# Designing a minibinder for a DUF2795 protein

The target is a DUF2795 domain-containing protein from Ktedonobacterales.

Target sequence: MNINPQQIDQVLNSLPYPIGKDNLVQQARQHGANDQIIGMLDKLPNKTFNSADDLKSSLSGLGNLGGIKF

Starting binder, the first template: MSKVDRALEIFEELINSPETPEEYKELFRSLRDIVRRMKRNGAESFSELKRDDKLRLTILIIIEALARRQDPSAERIFRRASEALSLLFN

This is the structural model for those sequences.
Amino acid sequence: MNINPQQIDQVLNSLPYPIGKDNLVQQARQHGANDQIIGMLDKLPNKTFNSADDLKSSLSGLGNLGGIKF
Amino acid sequence: MSKVDRALEIFEELINSPETPEEYKELFRSLRDIVRRMKRNGAESFSELKRDDKLRLTILIIIEALARRQDPSAERIFRRASEALSLLFN
């Protein structure tokens, strides 16, 4: 059982675009990510993400994430 | 039992379970705290959260998904967490 694609879009659309990778990582640290999890986010391309679709494409490059499809 | 109550119950289970690795309990406590605020505020879904809690929950969902991919040995724990998260939508 997993969150469906429309719900994933709802989640990703809640981020303040445009958002740089460094800002995304900083937000993750502020909200409880440990260094191991931050290391996963560091695998994202070092770019500014201009939309939820842009970020979703980059997260999909990291594979299907644990039943929460990005 | 409401979906928010059920999600809260699942996160409490995960936090209190000896099978949950300690490194993930802090993540589940952060998720539980947002669900507790949802209940106090009468929010029944993600869309009804205040802006700051939407941002927090969004970040924590991304973190949960990445941790689940990183650690296949904890797949059962994260599958349960994803079940709780799915209750917060619709």

All structures and outcomes here come from computation rather than experiment.

## Helix 3 and the residues around it

Binder Leu66, in helix 3, rests against target Leu41. What happens on changing Leu66 to Arg?

Prediction: The calculation disfavors this variant and cannot place it reliably on the target. A charged side chain probably fits poorly beside a nonpolar leucine. The template keeps Leu66.

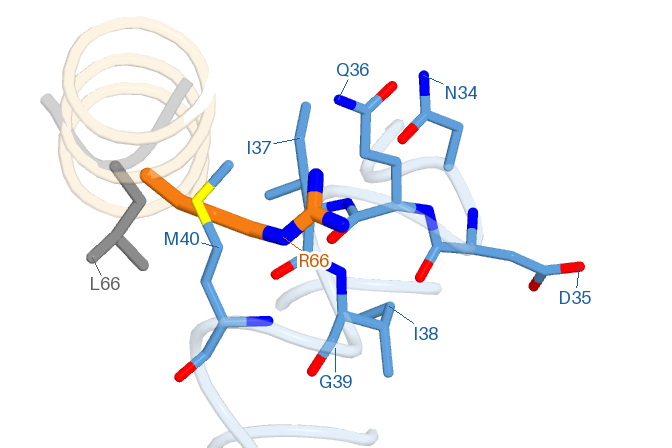
Leu66 to Arg, overlaid on the template's pose near target Asn34 through Met40, with the old side chain gray, the new one orange and target residues blue. Here and below, any dashes link polar atoms that lie close in one sampled model; the discussion ignores those that don't recur across predictions.

Binder Ser86, in helix 4, touches target Met1. How does Ser86 to Ala fare?

Prediction: The substitution is predicted to be neutral and is not kept. Alanine has no consistent partner on the target, suggesting that the serine hydroxyl contributes little.

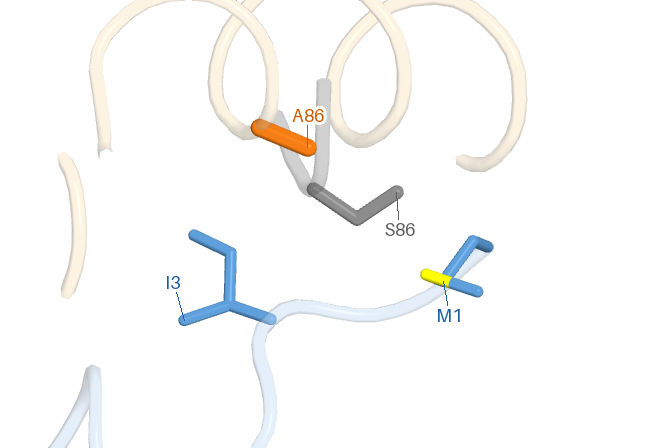
Ser86 to Ala, with target Met1 and Ile3.

Binder Phe46 reaches from a loop to target Gln10, Val11 and Ser14. What does Phe46 to His do?

Prediction: It is predicted to impair binding, so Phe46 stays. No dependable pose emerges. Histidine's smaller, more polar ring may be a poor cover for target Val11.

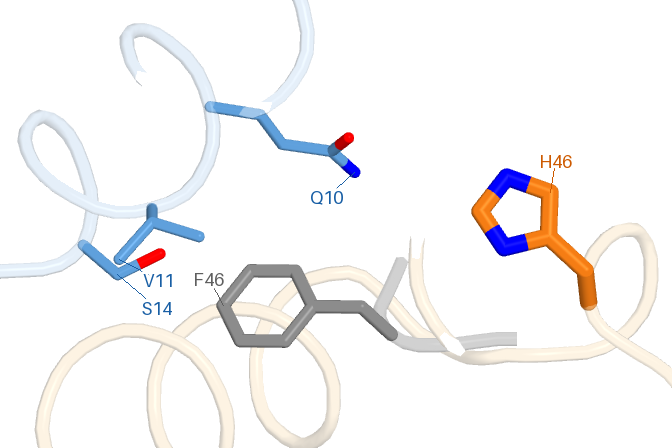
Phe46 to His, overlaid on the template's pose beside target Gln10, Val11 and Ser14.

Binder Phe89, in the loop after helix 4, meets target Ile3, Gln7 and Val11. What about Phe89 to Leu?

Prediction: This variant is superior by the score and becomes the template. Leucine keeps the same partners, while binder Leu55 gains contact with target Gln27. A branched aliphatic side chain may fit this surface more comfortably than a flat ring.

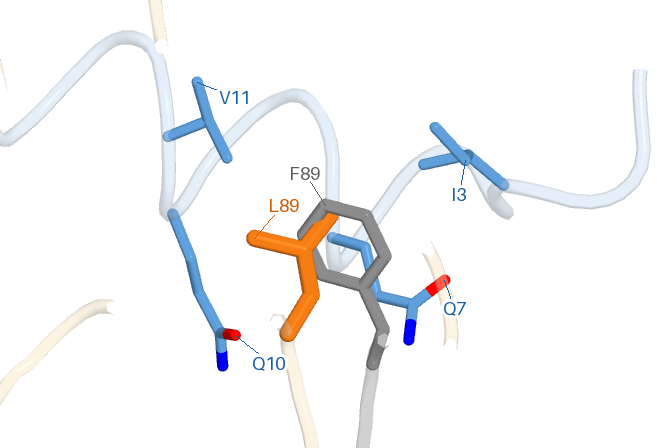
Phe89 to Leu, with target Ile3, Gln7, Gln10 and Val11.

## Along helix 3

Binder Glu64, in helix 3, has no regular contact with the target. What follows from Glu64 to Tyr?

Prediction: The calculation favors it, and Tyr64 joins the template. The ring only grazes target Ile3 and Phe70. Elsewhere, binder Glu26 now meets target Gln36 and Ile37, and binder Leu27 meets target Met40. The benefit may come from removing a charge near nonpolar residues, or from these indirect gains.

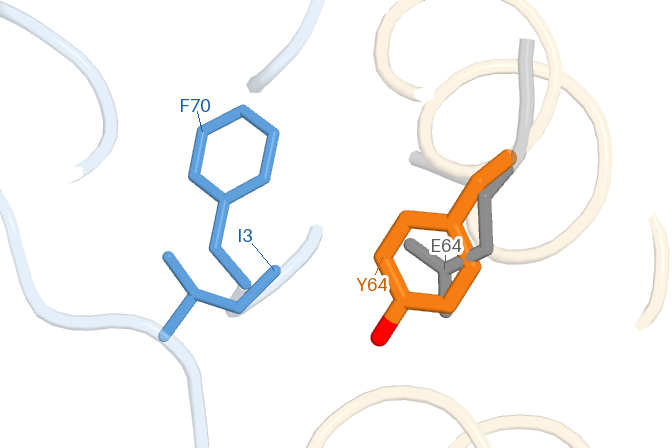
Glu64 to Tyr near target Ile3 and Phe70, with the earlier binder overlaid on the new pose.

Its helix neighbor, Ala65, touches target Leu59 and Phe70. How does Ala65 to Leu compare?

Prediction: Leucine is predicted to improve binding and is carried forward. It contacts target Ile8 and Phe70, probably filling hydrophobic space beyond the reach of alanine's methyl group.

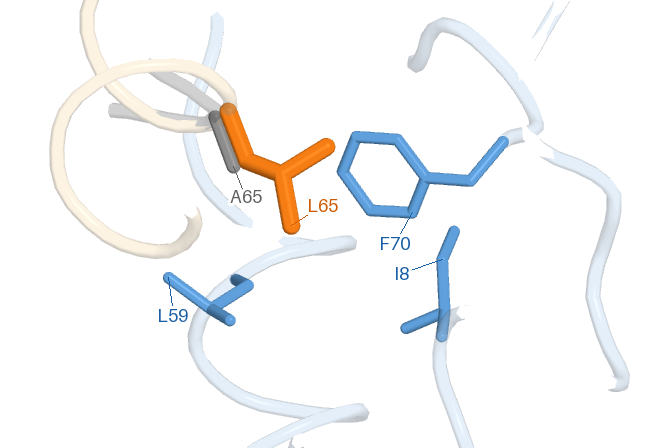
Ala65 to Leu, with target Ile8, Leu59 and Phe70.

Binder Arg69, a turn further on, hydrogen-bonds to the backbone of target Leu59 and Leu62 and lies against target Leu62 and Ile68. What is the effect of Arg69 to Met?

Prediction: The variant is inferior by the score, and Arg69 remains. Methionine touches target Gly63, Ile68 and Phe70, but its side chain cannot donate hydrogen bonds, a likely reason for the decline. Binder Glu26 and Leu27 also lose contacts.

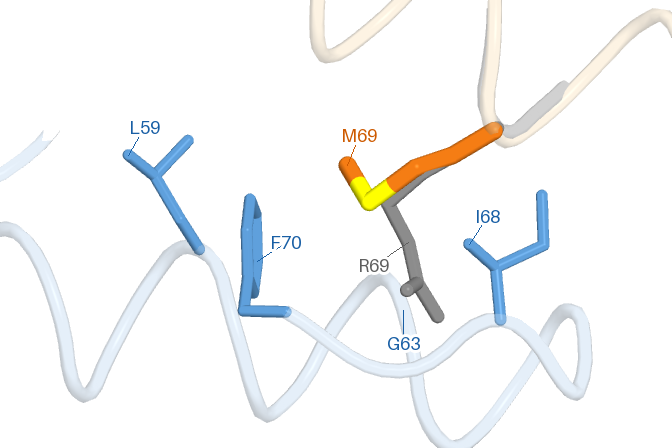
Arg69 to Met near target Leu59, Gly63, Ile68 and Phe70, with the earlier binder overlaid on the new pose.

In the current template, binder Leu66 sits against target Lys43, Leu44 and Leu59. How does Leu66 to Phe turn out?

Prediction: It is disfavored by the calculation and set aside. The ring keeps those partners and adds target Pro45, but binder Ile63 leaves target Ile37, and binder Glu23 loses a backbone hydrogen bond to target Gln36. The extra bulk may disturb the surrounding fit.

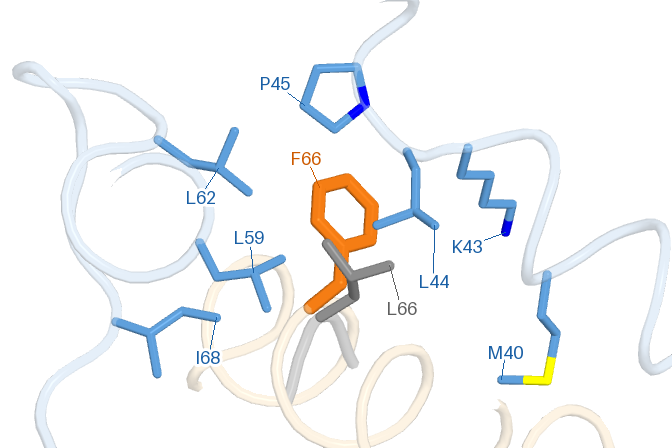
Leu66 to Phe, with target Lys43, Leu44, Pro45 and Leu59.

## The target's chain ends

Binder Ser82, in helix 4, hydrogen-bonds to target Asn2 and the backbone of target Met1. What does Ser82 to Leu bring?

Prediction: The substitution is predicted to be strongly deleterious and is dropped. Leucine touches target Met1, Asn2 and Ile3 without those hydrogen bonds, and binder Glu23 and Ser86 lose backbone hydrogen bonds to the target as well. Crowding is a plausible cause.

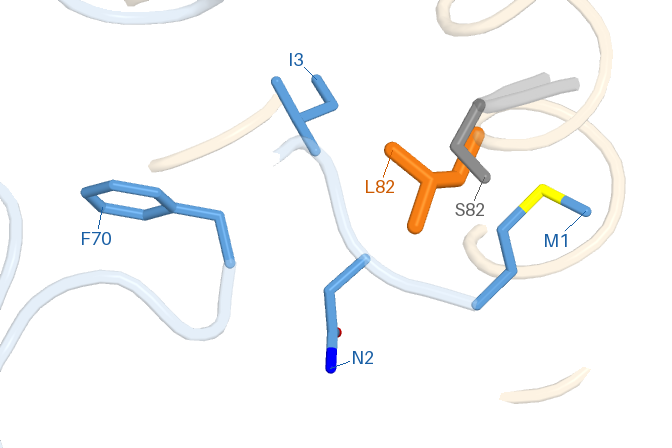
Ser82 to Leu, with target Met1, Asn2, Ile3 and Phe70.

Unlike Ser82, binder Gln70 in helix 3 and Leu88 in helix 4 lack lasting target contacts. What if Gln70 to Ile, Ser82 to Ala and Leu88 to Ile are combined?

Prediction: Together they are predicted to be beneficial, and all enter the template. Ile70 meets target Leu62, Ile68 and Phe70, Ala82 touches target Met1 and Asn2, and Ile88 remains unengaged. The new hydrophobic contacts may help, but no single substitution can take the credit. Position 82 apparently can do without a hydroxyl if it stays small.

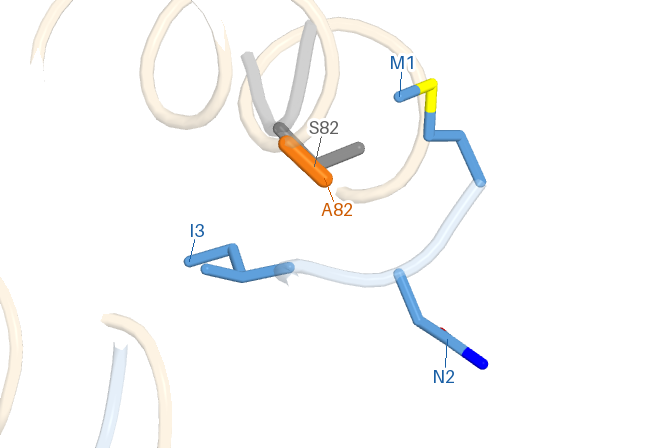
Ser82 to Ala, with target Met1, Asn2 and Ile3.

Binder Arg69 now hydrogen-bonds to the backbone of target Ser60 and also touches target Leu62 and Gly63. What happens with Arg69 to Gly?

Prediction: Glycine is predicted to impair binding, leaving the template unchanged. It merely brushes target Asn64 and Gly66, and binder Tyr24, Leu66 and Ala67 separate from target Phe70. As with methionine, losing arginine's hydrogen bonding probably matters, and glycine may also loosen the helix.

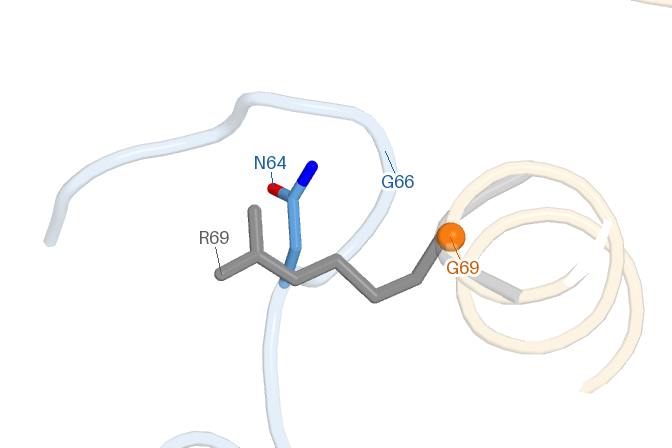
Arg69 to Gly near target Asn64 and Gly66, with the earlier binder overlaid on the new pose.

## The helix 2 edge

Binder Glu26, in helix 2, hydrogen-bonds to target Asn34 and touches target Gln36 and Ile37. How does Glu26 to Asn fare?

Prediction: It is far inferior by the score and is not adopted. Asparagine hydrogen-bonds to target Gln36 instead, and binder Leu27 loses target Met40. This shorter, neutral side chain may be unable to hold the same arrangement.

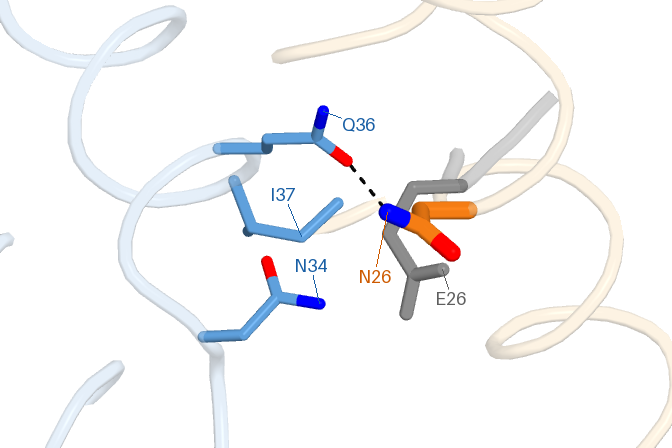
Glu26 to Asn, with target Asn34, Gln36 and Ile37.

Starting from those same glutamate contacts, what does Glu26 to Leu do?

Prediction: The calculation disfavors it, so Glu26 stays. Leucine touches only target Gly32, and binder Leu27 again loses target Met40. Both replacements suggest that glutamate's reach or charge is useful, though the contacts do not explain why asparagine fares worse.

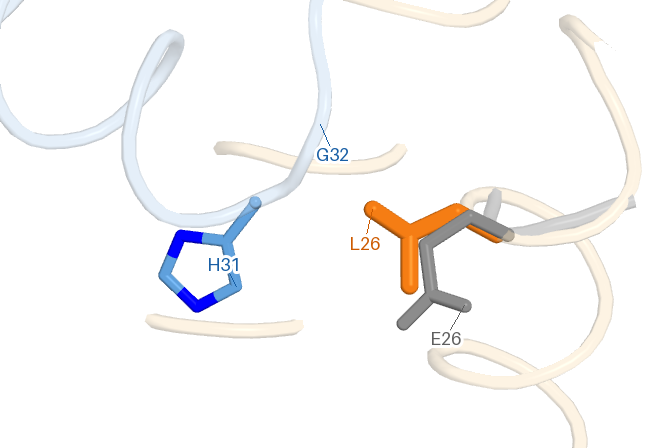
Glu26 to Leu near target His31 and Gly32, with the earlier binder overlaid on the new pose.

## Helices 3 and 4 and their adjoining loops

At opposite ends of helix 3, binder Asp52 hydrogen-bonds to target His31, and binder Ile70 meets target Leu62, Ile68 and Phe70. What comes of pairing Asp52 to Arg with Ile70 to Val?

Prediction: The pair is predicted to be deleterious, and neither is kept. Arg52 finds no stable partner, Val70 touches target Met40 instead, and binder Tyr24 and Glu26 lose interactions. The missing bond to His31, valine's shorter reach, or both could be responsible.

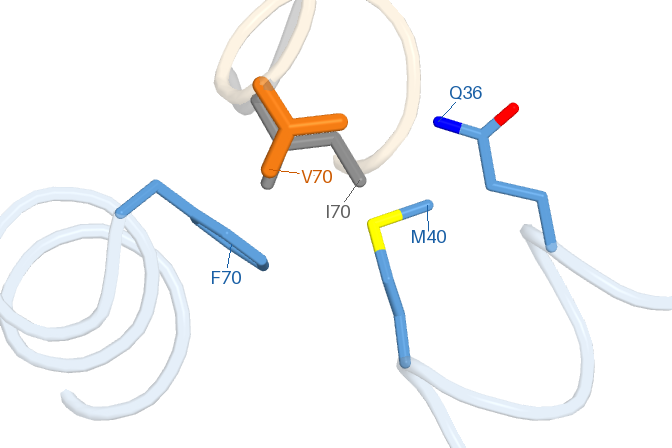
Ile70 to Val near target Gln36, Met40 and Phe70, with the earlier binder overlaid on the new pose.

Binder Leu89 now lies against target Gln7 and Val11. What is the result of Leu89 to His?

Prediction: Histidine is strongly disfavored by the calculation, and Leu89 remains. The new ring keeps Gln7 but loses Val11, while binder Phe46, Ala82 and Ser86 also give up contacts. With leucine ahead of both rings tried here, the site seems to prefer a nonpolar, aliphatic shape.

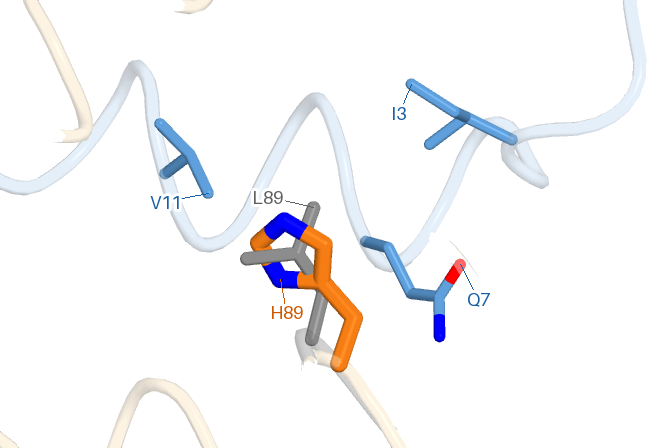
Leu89 to His, with target Ile3, Gln7 and Val11.

Binder Arg79, in helix 4, makes glancing contact with target Met1. How does Arg79 to Ala compare?

Prediction: The two are about equal by the score, and the template retains Arg79. Alanine also just skims Met1, so the long, charged side chain appears to add little.

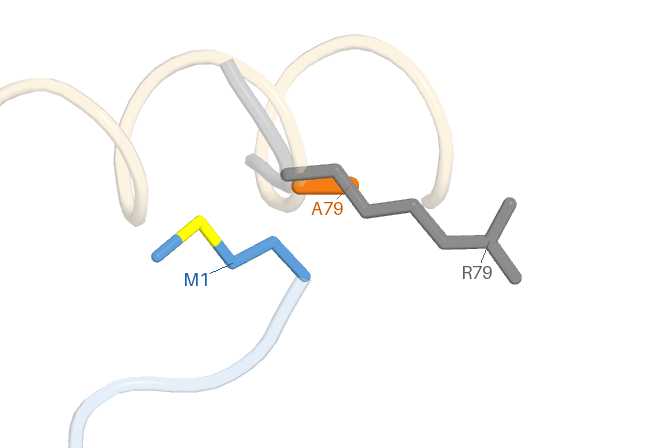
Arg79 to Ala, with target Met1.

Binder Phe46 covers target Gln10, Val11 and Ser14, binder Leu65 meets target Ile8 and Leu59, and binder Arg79 brushes target Met1. What do Phe46 to Met, Leu65 to Phe and Arg79 to Leu do together?

Prediction: They are predicted to impair binding greatly, and none is kept. Met46 retains only target Val11, Phe65 meets target Ile3 and Ile8, and Leu79 grazes target Met1 and Asn2. Binder Arg68 and Arg69 lose hydrogen bonds to the target backbone. Reduced coverage at 46 or crowding at 65 could contribute, but the effects cannot be separated.

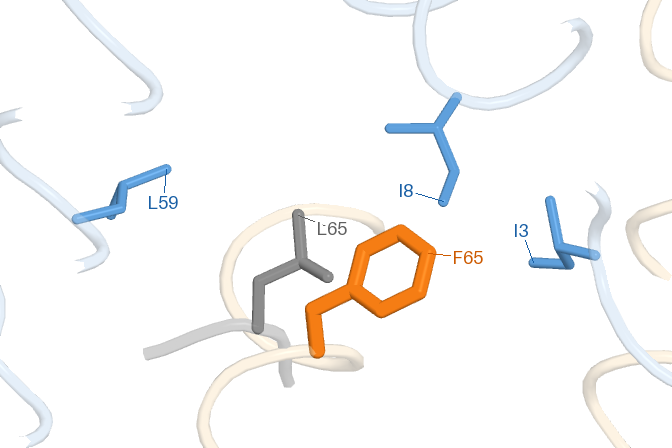
Leu65 to Phe, with target Ile3, Ile8 and Leu59.

In helix 3, binder Leu55 touches target Gln27 and His31, while binder Ile59 touches target Gln27, Ala28 and Leu41. What follows from Leu55 to Phe with Ile59 to Met?

Prediction: This variant is favored by the calculation and becomes the template. Phe55 adds target Leu15 and Pro16 to the old partners, and Met59 meets target Leu24, Gln27, Ala28 and His31. The binder shifts, so that its Thr58 hydrogen-bonds to the backbone of target Val11, while its Tyr24 loses contacts and its Glu26 loses the bond to target Asn34. A broad ring and a flexible chain may jointly cover this surface well enough to outweigh those losses.

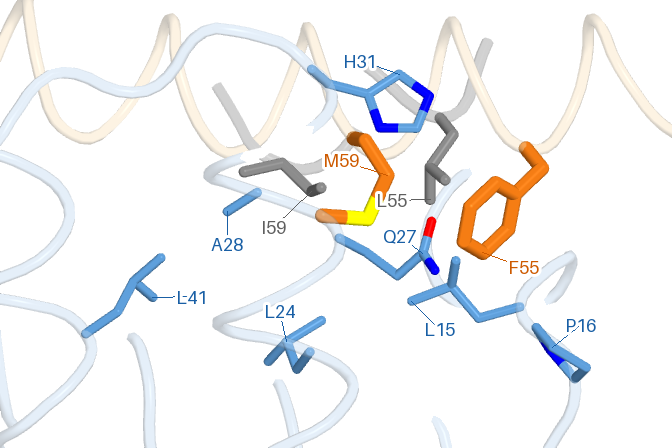
Leu55 to Phe and Ile59 to Met, with target Leu15, Pro16, Leu24, Gln27, Ala28 and His31.

## The whole interface

The best design overall is far superior to the start by the score, and its interface is modelled with confidence. It carries Phe55, Met59, Tyr64, Leu65, Ile70, Ala82, Ile88 and Leu89.

Final binder sequence: MSKVDRALEIFEELINSPETPEEYKELFRSLRDIVRRMKRNGAESFSELKRDDKFRLTMLIIIYLLARRIDPSAERIFRRAAEALSLILN

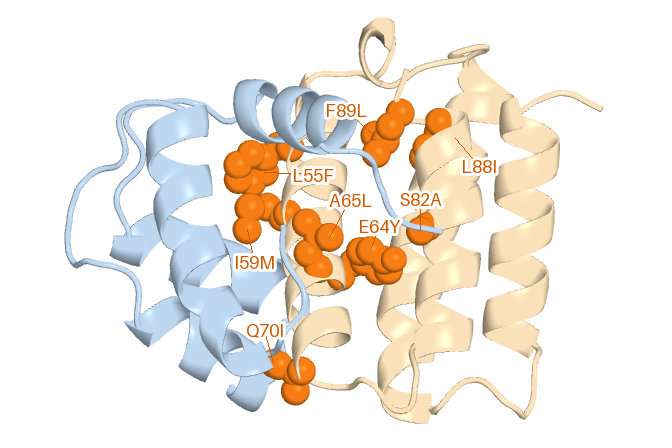
The final complex, with the target pale blue, the binder pale orange and side chains that differ from the start as orange spheres.

The predictions favor a largely hydrophobic face on binder helix 3. Leucine suits position 65, against target Ile8 and Phe70, and position 66, against target Ile37, Met40, Leu41 and Phe70. Tyrosine at 64, beside target Ile3, is preferred to glutamate. Binder Phe55, Met59 and Ile70 extend this face, though each is favored only as part of a combination. Binder Thr58, Ile61, Ile62, Ile63 and Arg68 also engage the target but are untested.

Around that face, the calculation favors binder Phe46 and Leu89 over target Val11, a small residue at 82 beside the target's N terminus, and arginine at 69 to hydrogen-bond with the target backbone. Glutamate is the best residue tried at 26, although its hydrogen bond is absent from the final pose. Alanine at 79 or 86 makes little difference.

The predictions argue against a positive charge or a bulky ring at binder position 66, histidine at 46 or 89, a large side chain at 82, and side chains that cannot donate hydrogen bonds at 69.